# A helical minibinder against a phage tail tube assembly chaperone

The target is a phage tail tube assembly chaperone from Limosilactobacillus, or possibly one domain of it.

Target sequence: MAKVVTFKAKEVLGQDFSVMDSNRNIKKLNKCLKDIYNAMTKLDGAKNSTLMDYNEAISEQVIKGTADLLKLGKEDTDKLADMSYSEIFNFYSKTVNEFTGMTVPSVRAMEENTNAAAKDMEEDPKSDSDE

Starting binder, 87 residues in three helices: MEEEELEREIRRLRRKFRRILRREVRLSGKSMSARELEQEALNLLPWAVLLFAAKYGKEMREAAEALYREMKRFIEELVEELKEEQQ

Predicted starting complex, target first:
Amino acid sequence: MAKVVTFKAKEVLGQDFSVMDSNRNIKKLNKCLKDIYNAMTKLDGAKNSTLMDYNEAISEQVIKGTADLLKLGKEDTDKLADMSYSEIFNFYSKTVNEFTGMTVPSVRAMEENTNAAAKDMEEDPKSDSDE
Amino acid sequence: MEEEELEREIRRLRRKFRRILRREVRLSGKSMSARELEQEALNLLPWAVLLFAAKYGKEMREAAEALYREMKRFIEELVEELKEEQQ
């Protein structure tokens, strides 16, 4: 069965998009991950890289890779830069999870899991049922 | 195996984030608060976790969550330490 991930961009791009787990799309996904890795690695070697430099480089690669995956033109690609970091990351992590069978929590899920564990330890030690 | 790879990545990211954060404090001085510094580092962390998970595949969900928790705690403690040393 084909796996499909929906990118909810109606508010920013005027429509939602669906991406199927074709071999072509999996290759595009993997290329984007490699480009992110290479961008971070290049900054690791630089003497004066800042946290902003890392975040900007990653954002550039993710926007580019997402536009490629969704077959966006230049105008829609520019609008993609108006979406939040979390929206793009959540789409990307969900796509990785669905297409490759890897389990990569979203930024929101990772933050929520960490906060819930801390609260359970502090306020109510009885619950670990989510696991 | 999974524990070995997780521990190795924790050490690698701790060294990386320590280097980056020390540089950031040196370069930004007081113009960047502890909260801002922490937030910028925490914006980067999920991508490092994603790359780890992508490298090691579907079996690493619990390891990726553990990596995030360990690194978040490390970053919070390190930022506090660095800002205390600054003043």

The target's site has a hydrophobic core, including Leu33, Ile36, Ile58, Val62 and Phe89, which meets the binder's second helix. The first helix faces the target's stretch from Asp44 to Tyr54, and the third faces its loop and helix from Thr103 onward.

All structures and binding effects described here are predicted by computation, and none is measured. Each mutant is made from the running best, initially the starting binder, and compared with it. Mutated residues always belong to the binder, and their contact partners to the target.

## 1. Positions 39, 44 and 61

With glutamate in place of Gln39, methionine in place of Leu44 and glutamine in place of Arg61, predicted affinity is about unchanged. Position 39 has no lasting contact in either form. Methionine, hydrophobic like leucine, still rests on the target's Tyr54, and Gln61 adds a hydrogen bond to its neighbor Thr103. None is carried forward.

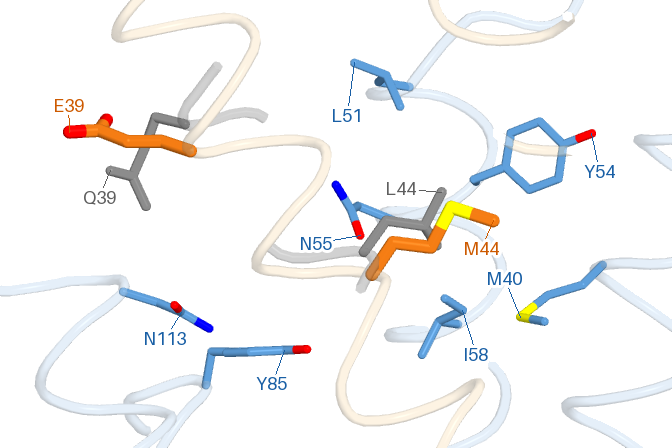
Methionine in place of Leu44 and glutamate in place of Gln39, with old side chains gray, new ones orange and target residues, including Tyr54 and Asn55, blue. Dashes in these pictures mark polar contacts in a single prediction; only those that persist from model to model count as bonds in the text.

## 2. Positions 47 and 69

Alanine in place of Trp47, with glutamate in place of Arg69, is strongly disfavored by the calculation. The tryptophan, on the second helix, lies against the target's Ile36, Ile58, Val62, Tyr85 and Phe89 and hydrogen-bonds to Tyr85. Alanine reaches only Ile58, and the binder shifts. Arg69 only grazed Thr114, so the emptied pocket is the likelier cause.

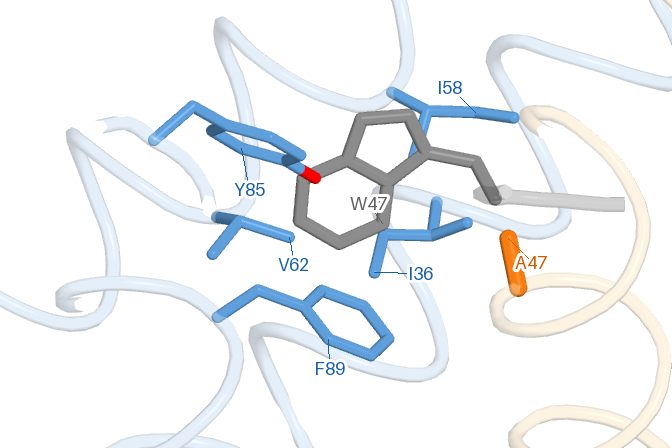
Alanine in place of Trp47, with the target's Ile36, Ile58 and Phe89.

## 3. Positions 24 and 47

A mutant with aspartate in place of Glu24 and alanine in place of Trp47 ranks far lower. No reliable complex emerges. Glu24, on the first helix, had hydrogen-bonded to the backbone of the target's Leu51. Shortening it may matter, but losing the indole ring could be explanation enough.

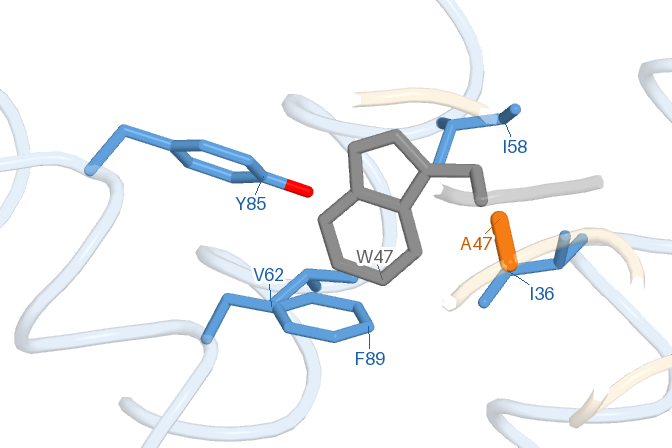
Alanine in place of Trp47, near the target's Val62, Tyr85 and Phe89.

## 4. Positions 43 and 47

Leucine in place of both Asn43 and Trp47 makes the design much less likely to bind, by the model. Its placement is uncertain. Both original residues hydrogen-bonded to the target's Tyr85, Asn43 through its backbone. Leucine is hydrophobic but lacks tryptophan's broad face, which suggests that position 47 needs shape as well as greasiness.

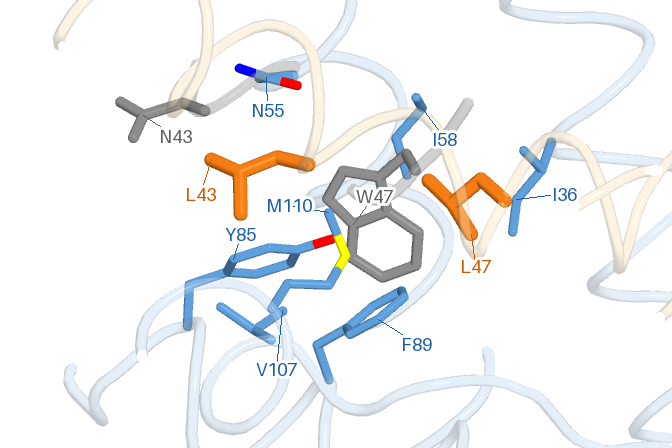
Leucine in place of Trp47 and Asn43, with the target's Ile58, Tyr85 and Phe89.

## 5. Positions 44 and 46

The predicted effect of phenylalanine in place of both Leu44 and Pro46 is strongly negative. Leu44 had met the target's Tyr54, and Pro46 its Phe89 and Val107. The new rings may crowd the second helix, though without a trustworthy pose this is conjecture.

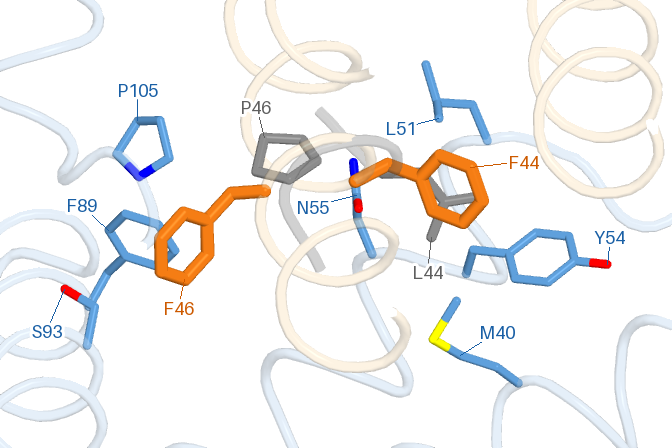
Phenylalanine in place of Leu44 and Pro46, with the target's Tyr54 and Phe89.

## 6. Positions 50, 51 and 61

With threonine in place of Leu50, aspartate in place of Leu51 and histidine in place of Arg61, predicted affinity is lower. The binder moves. Thr50 keeps the target's Val104 but loses Leu33 and Phe89, while Asp51 keeps Tyr37 but loses Leu33 and Ile36. His61 stays on Thr103. Short polar groups, especially a charged one, are probably poor partners for this nonpolar surface.

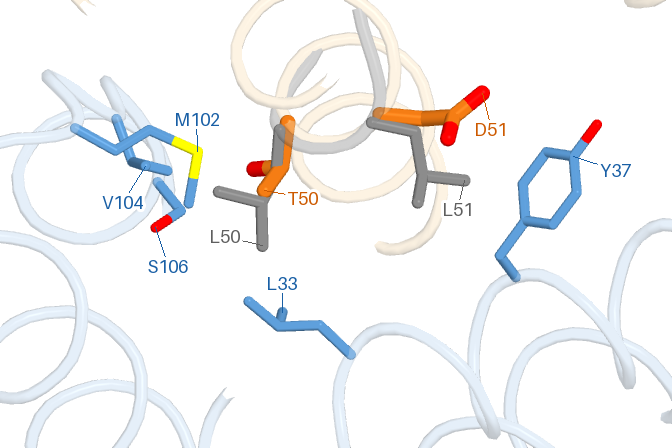
Threonine in place of Leu50 and aspartate in place of Leu51, the old binder overlaid on the new pose, near the target's Leu33, Tyr37 and Val104.

## 7. Positions 44 and 69

Phenylalanine in place of Leu44, with alanine in place of Arg69, ranks far lower. Yet the ring adds the target's Met40 and Ile58 to the existing Tyr54 contact, and position 69 gives up only a glancing touch on Thr114. The contacts do not explain the result.

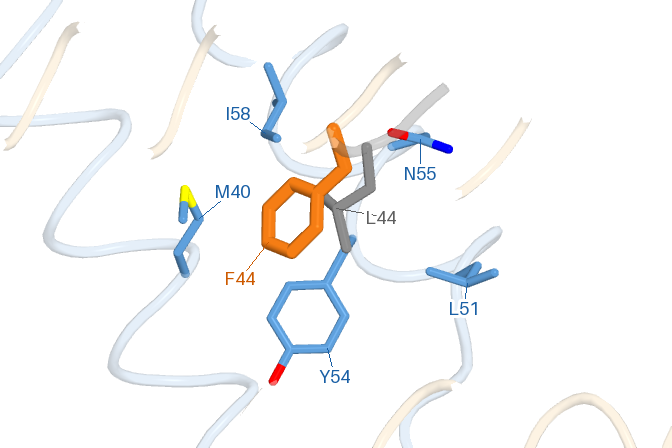
Phenylalanine in place of Leu44, among the target's Met40, Tyr54 and Ile58.

## 8. Positions 21 and 23

The calculation strongly disfavors methionine in place of Leu21 together with valine in place of Arg23. It settles on no dependable arrangement. Leu21 hardly reached the target's Leu51, whereas Arg23 hydrogen-bonded to the backbone of Lys47 and Ser49. Valine, nonpolar and a weak helix former, may be ill suited to facing this polar loop.

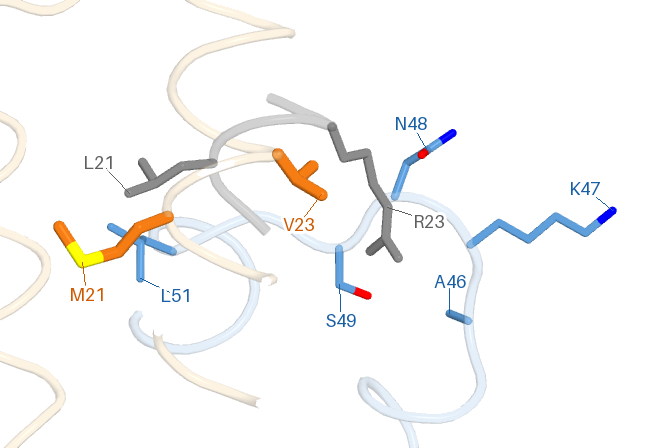
Valine in place of Arg23 and methionine in place of Leu21, beside the target's Lys47, Asn48, Ser49 and Leu51.

## 9. Positions 24 and 44

Leucine in place of Glu24 and tyrosine in place of Leu44 give a much lower predicted affinity. The complex is too uncertain to inspect. A leucine side chain cannot hydrogen-bond to the backbone of the target's Leu51, and tyrosine again puts a ring where leucine met Tyr54. Either could be responsible.

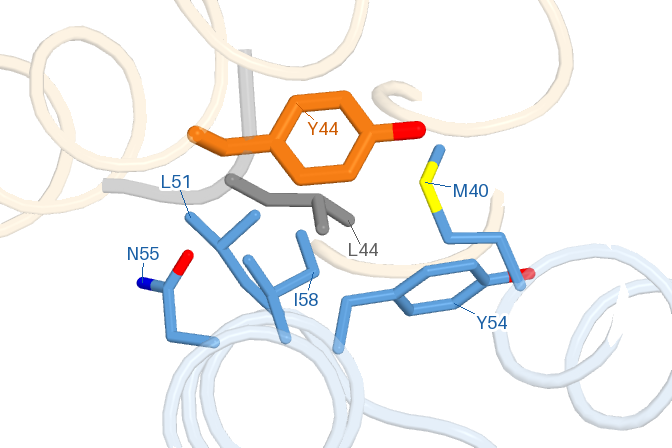
Tyrosine in place of Leu44, with the target's Met40, Tyr54 and Ile58.

## 10. Positions 27 and 47

With arginine in place of both Leu27 and Trp47, the design is far less likely to bind, by the model. No convincing pose remains. Leu27 only brushed the target's Asn48 and Thr50, so suspicion falls on position 47, where a charge would face Ile36, Ile58 and Val62.

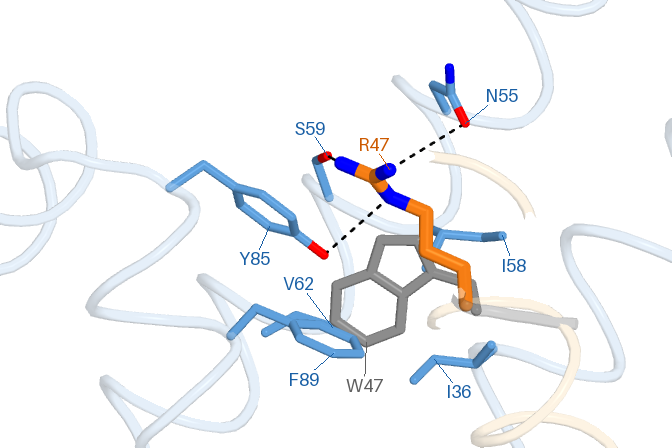
Arginine in place of Trp47, with the target's Ile36, Ile58, Val62 and Phe89.

## 11. Positions 40 and 50

Phenylalanine in place of Glu40, with methionine in place of Leu50, has a negative predicted effect. In a shifted pose, Met50 keeps leucine's partners and adds the target's Tyr92 and Ser93. Phe40 lies on Leu51 and Met52 but forfeits the hydrogen bond to Asn55. That loss may outweigh the added packing. The starting binder remains the running best.

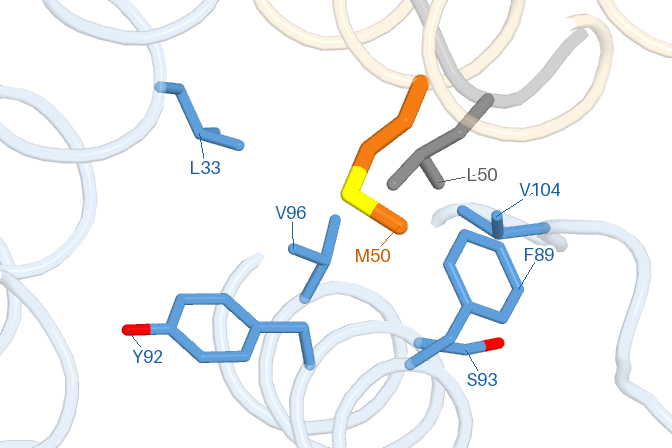
Methionine in place of Leu50, among the target's Leu33, Phe89, Tyr92 and Ser93.

## 12. Positions 46 and 61

Serine in place of Pro46, with glutamine in place of Arg61, ranks higher and becomes the running best. The binder resettles. Ser46 trades proline's contacts with the target's Phe89 and Val107 for a faint one with Met110, while Gln61 meets Met102 and hydrogen-bonds to the Thr103 backbone. Gln61 brought no evident gain in mutant 1, which hints at serine, perhaps because it restores a backbone NH to the second helix. Neither mutation is tested alone.

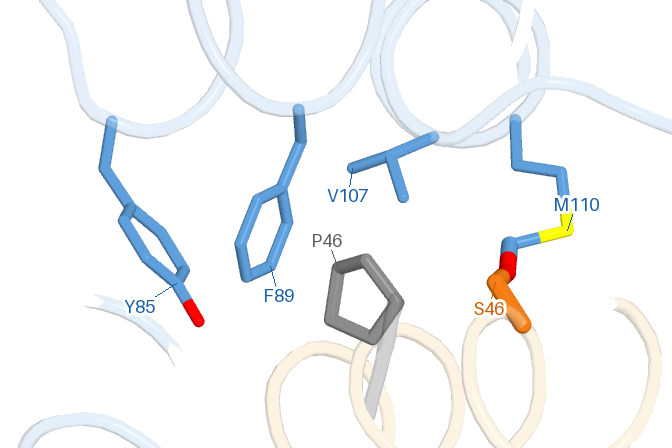
Serine in place of Pro46, near the target's Phe89, Val107 and Met110.

## 13. Positions 23, 24 and 40

Predicted affinity is higher with glutamate in place of Arg23, threonine in place of Glu24 and glutamine in place of Glu40. All three join the running best. Glu23 stays on the target's Asn48 without arginine's backbone hydrogen bonds, so those are evidently dispensable. Thr24 keeps the bond to the Leu51 backbone and adds packing on Met52. Gln40 turns marginal contacts into packing on Leu51 and hydrogen bonds with Asn55. Neutral polar groups may suit this partly hydrophobic patch, but the credit cannot be divided.

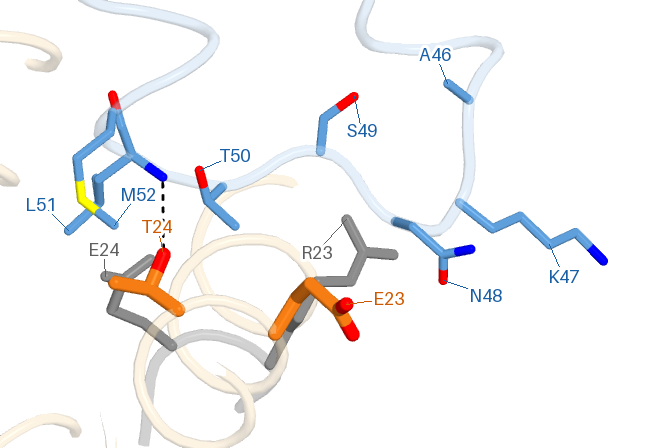
Glutamate in place of Arg23 and threonine in place of Glu24, along the target's Asn48, Leu51 and Met52.

## 14. Positions 37 and 44

The calculation is about indifferent to isoleucine in place of Leu37 and methionine in place of Leu44. Position 37 still just skims the target's Leu51, and methionine again takes over the Tyr54 contact. These conservative exchanges are not kept.

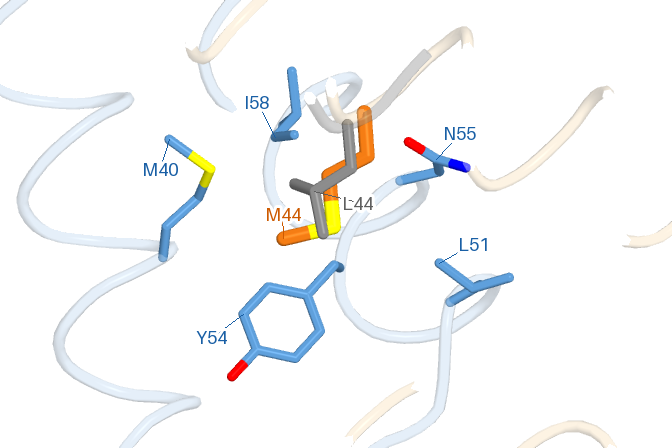
Methionine in place of Leu44, with the target's Leu51, Tyr54 and Ile58.

## 15. Positions 12 and 54

With leucine in place of Arg12 and valine in place of Ala54, the design ranks about level, and the running best stands. Position 12 loses a faint contact with the target's Asp44, while the larger Val54 settles against Leu33. Elsewhere a hydrogen bond to Asn55 appears and those to Tyr85 vanish, so gains and losses may cancel.

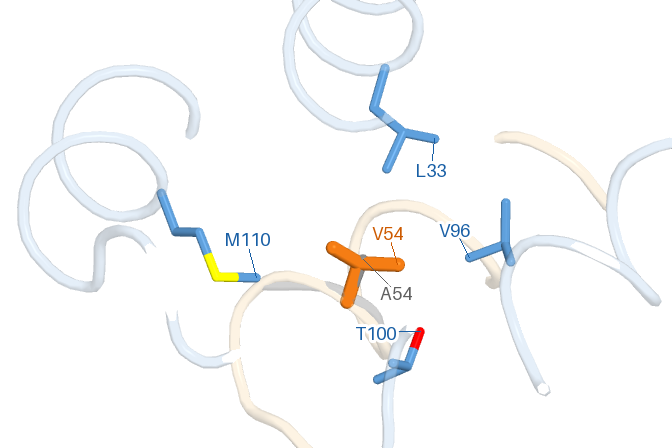
Valine in place of Ala54, the old binder overlaid on the new pose, near the target's Leu33 and Val96.

## 16. Positions 24 and 47

Glutamate in place of Thr24, with phenylalanine in place of Trp47, is heavily disfavored by the calculation. No credible pose is found. Glutamate, though displacing threonine from the target's Leu51 and Met52, was compatible with a defined complex in earlier designs. This points toward position 47, where a smaller ring probably cannot span the pocket from Ile36 to Tyr92.

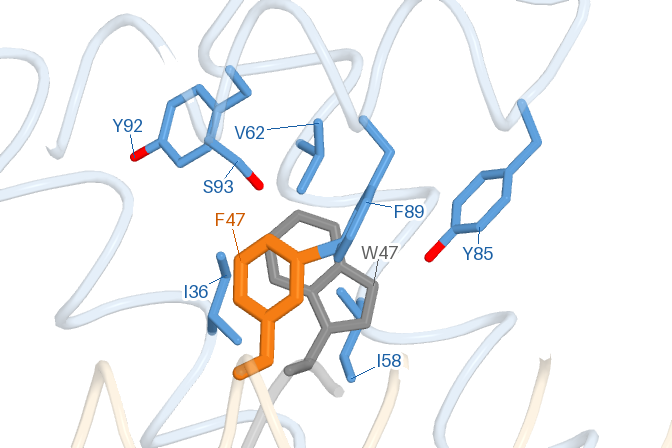
Phenylalanine in place of Trp47, with the target's Ile36, Val62, Phe89 and Tyr92.

## 17. Positions 21 and 58

Methionine in place of Leu21 and glutamine in place of Lys58 make the design more likely to bind, by the model, and both enter the running best. Met21 rests on the target's Leu51 as leucine did. Gln58, in a binder loop, only skirts Gly101 and Met102, where lysine had packed on Gly101. The pose shifts, but these contacts offer no clear reason for the gain. The result does cast further suspicion on valine in mutant 8.

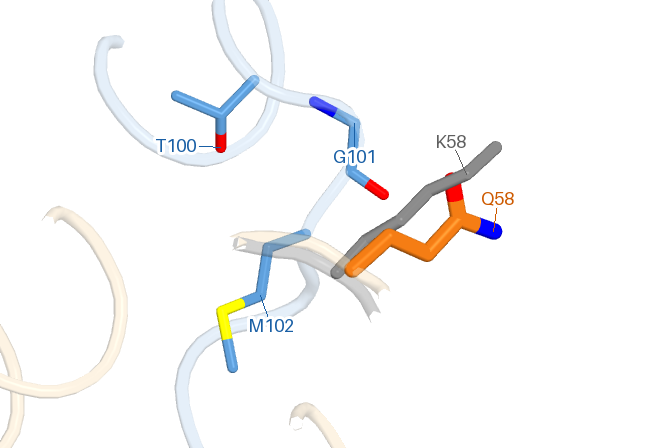
Glutamine in place of Lys58, the old binder overlaid on the new pose, beside the target's Gly101 and Met102.

## 18. Positions 61 and 68

Lysine in place of Gln61 and arginine in place of Tyr68 have little predicted effect and are not adopted. As the binder shifts, these third-helix positions lose the target's Thr103 and Met110, respectively. New contacts with Met52 and Val107 may compensate, or this edge may simply contribute little.

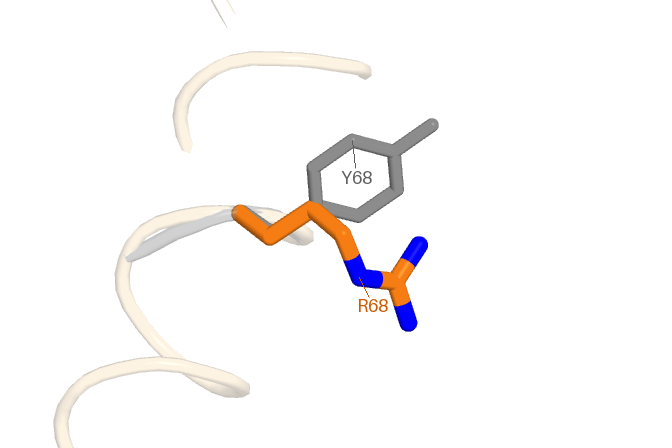
Arginine in place of Tyr68, the old binder overlaid on the new pose, with no target residue near enough to draw.

## 19. Positions 47 and 51

Methionine in place of Trp47, with threonine in place of Leu51, ranks lower and is set aside. In a shifted pose, methionine retains the target's Ile36, Ile58 and Phe89 but misses Val62 and Tyr92. Thr51 keeps Tyr37 and exchanges Leu33 for Ile36 and Met40. A flexible hydrophobic chain seems to fill the tryptophan's pocket only partly, though threonine may share the blame.

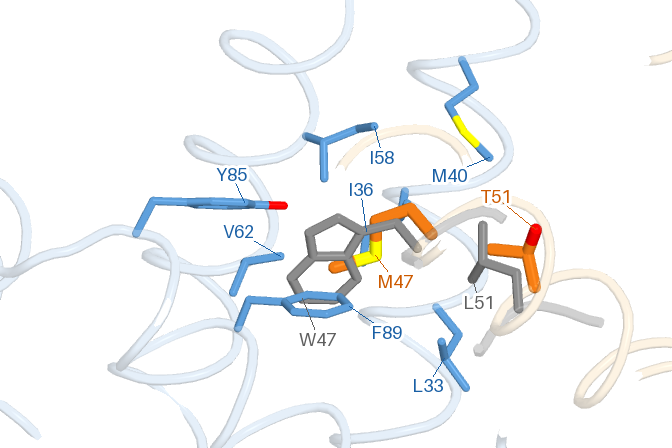
Methionine in place of Trp47 and threonine in place of Leu51, with the target's Leu33, Ile36, Ile58 and Phe89.

## What this target wants from a binder

The overall best is mutant 17, which ranks far above the starting binder and has a confidently predicted interface. It carries the new residues Met21, Glu23, Thr24, Gln40, Ser46, Gln58 and Gln61.

Final binder: MEEEELEREIRRLRRKFRRIMRETVRLSGKSMSARELEQQALNLLSWAVLLFAAKYGQEMQEAAEALYREMKRFIEELVEELKEEQQ

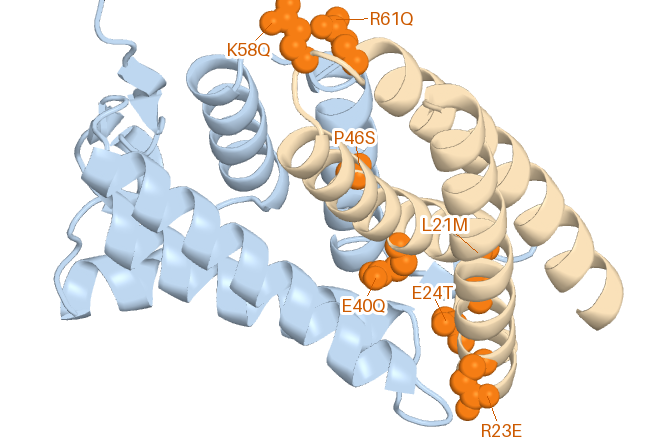
The whole final complex, with the target pale blue, the binder pale orange and side chains that differ from the start as orange spheres.

Above all, the predictions favor tryptophan at binder position 47, against the target's Ile36, Ile58, Val62, Phe89 and Tyr92. Every mutant replacing it ranks lower, although each carries another mutation too. Around it they favor leucines at 50 and 51, and leucine or methionine at 44 against the target's Tyr54.

The target's Leu51 is a second focus, surrounded by the binder's Ile20, Met21, Ala41 and Leu44. Here the favored designs combine packing with neutral hydrogen-bonding groups, Thr24 to the target's Leu51 backbone and Gln40 to its Asn55. They also retain the salt bridge from the binder's Lys16 to the target's Asp44, which no mutation tests, and have a small serine at 46. The third-helix positions 61 and 68 appear more tolerant.

With the caution that mutations always come in groups, the predictions argue against smaller or charged residues at 47, aromatic rings at 44 or 46, short polar residues at 50 and 51, and nonpolar replacements at 23, 24 and 40. Extra contacts alone do not ensure a higher predicted affinity.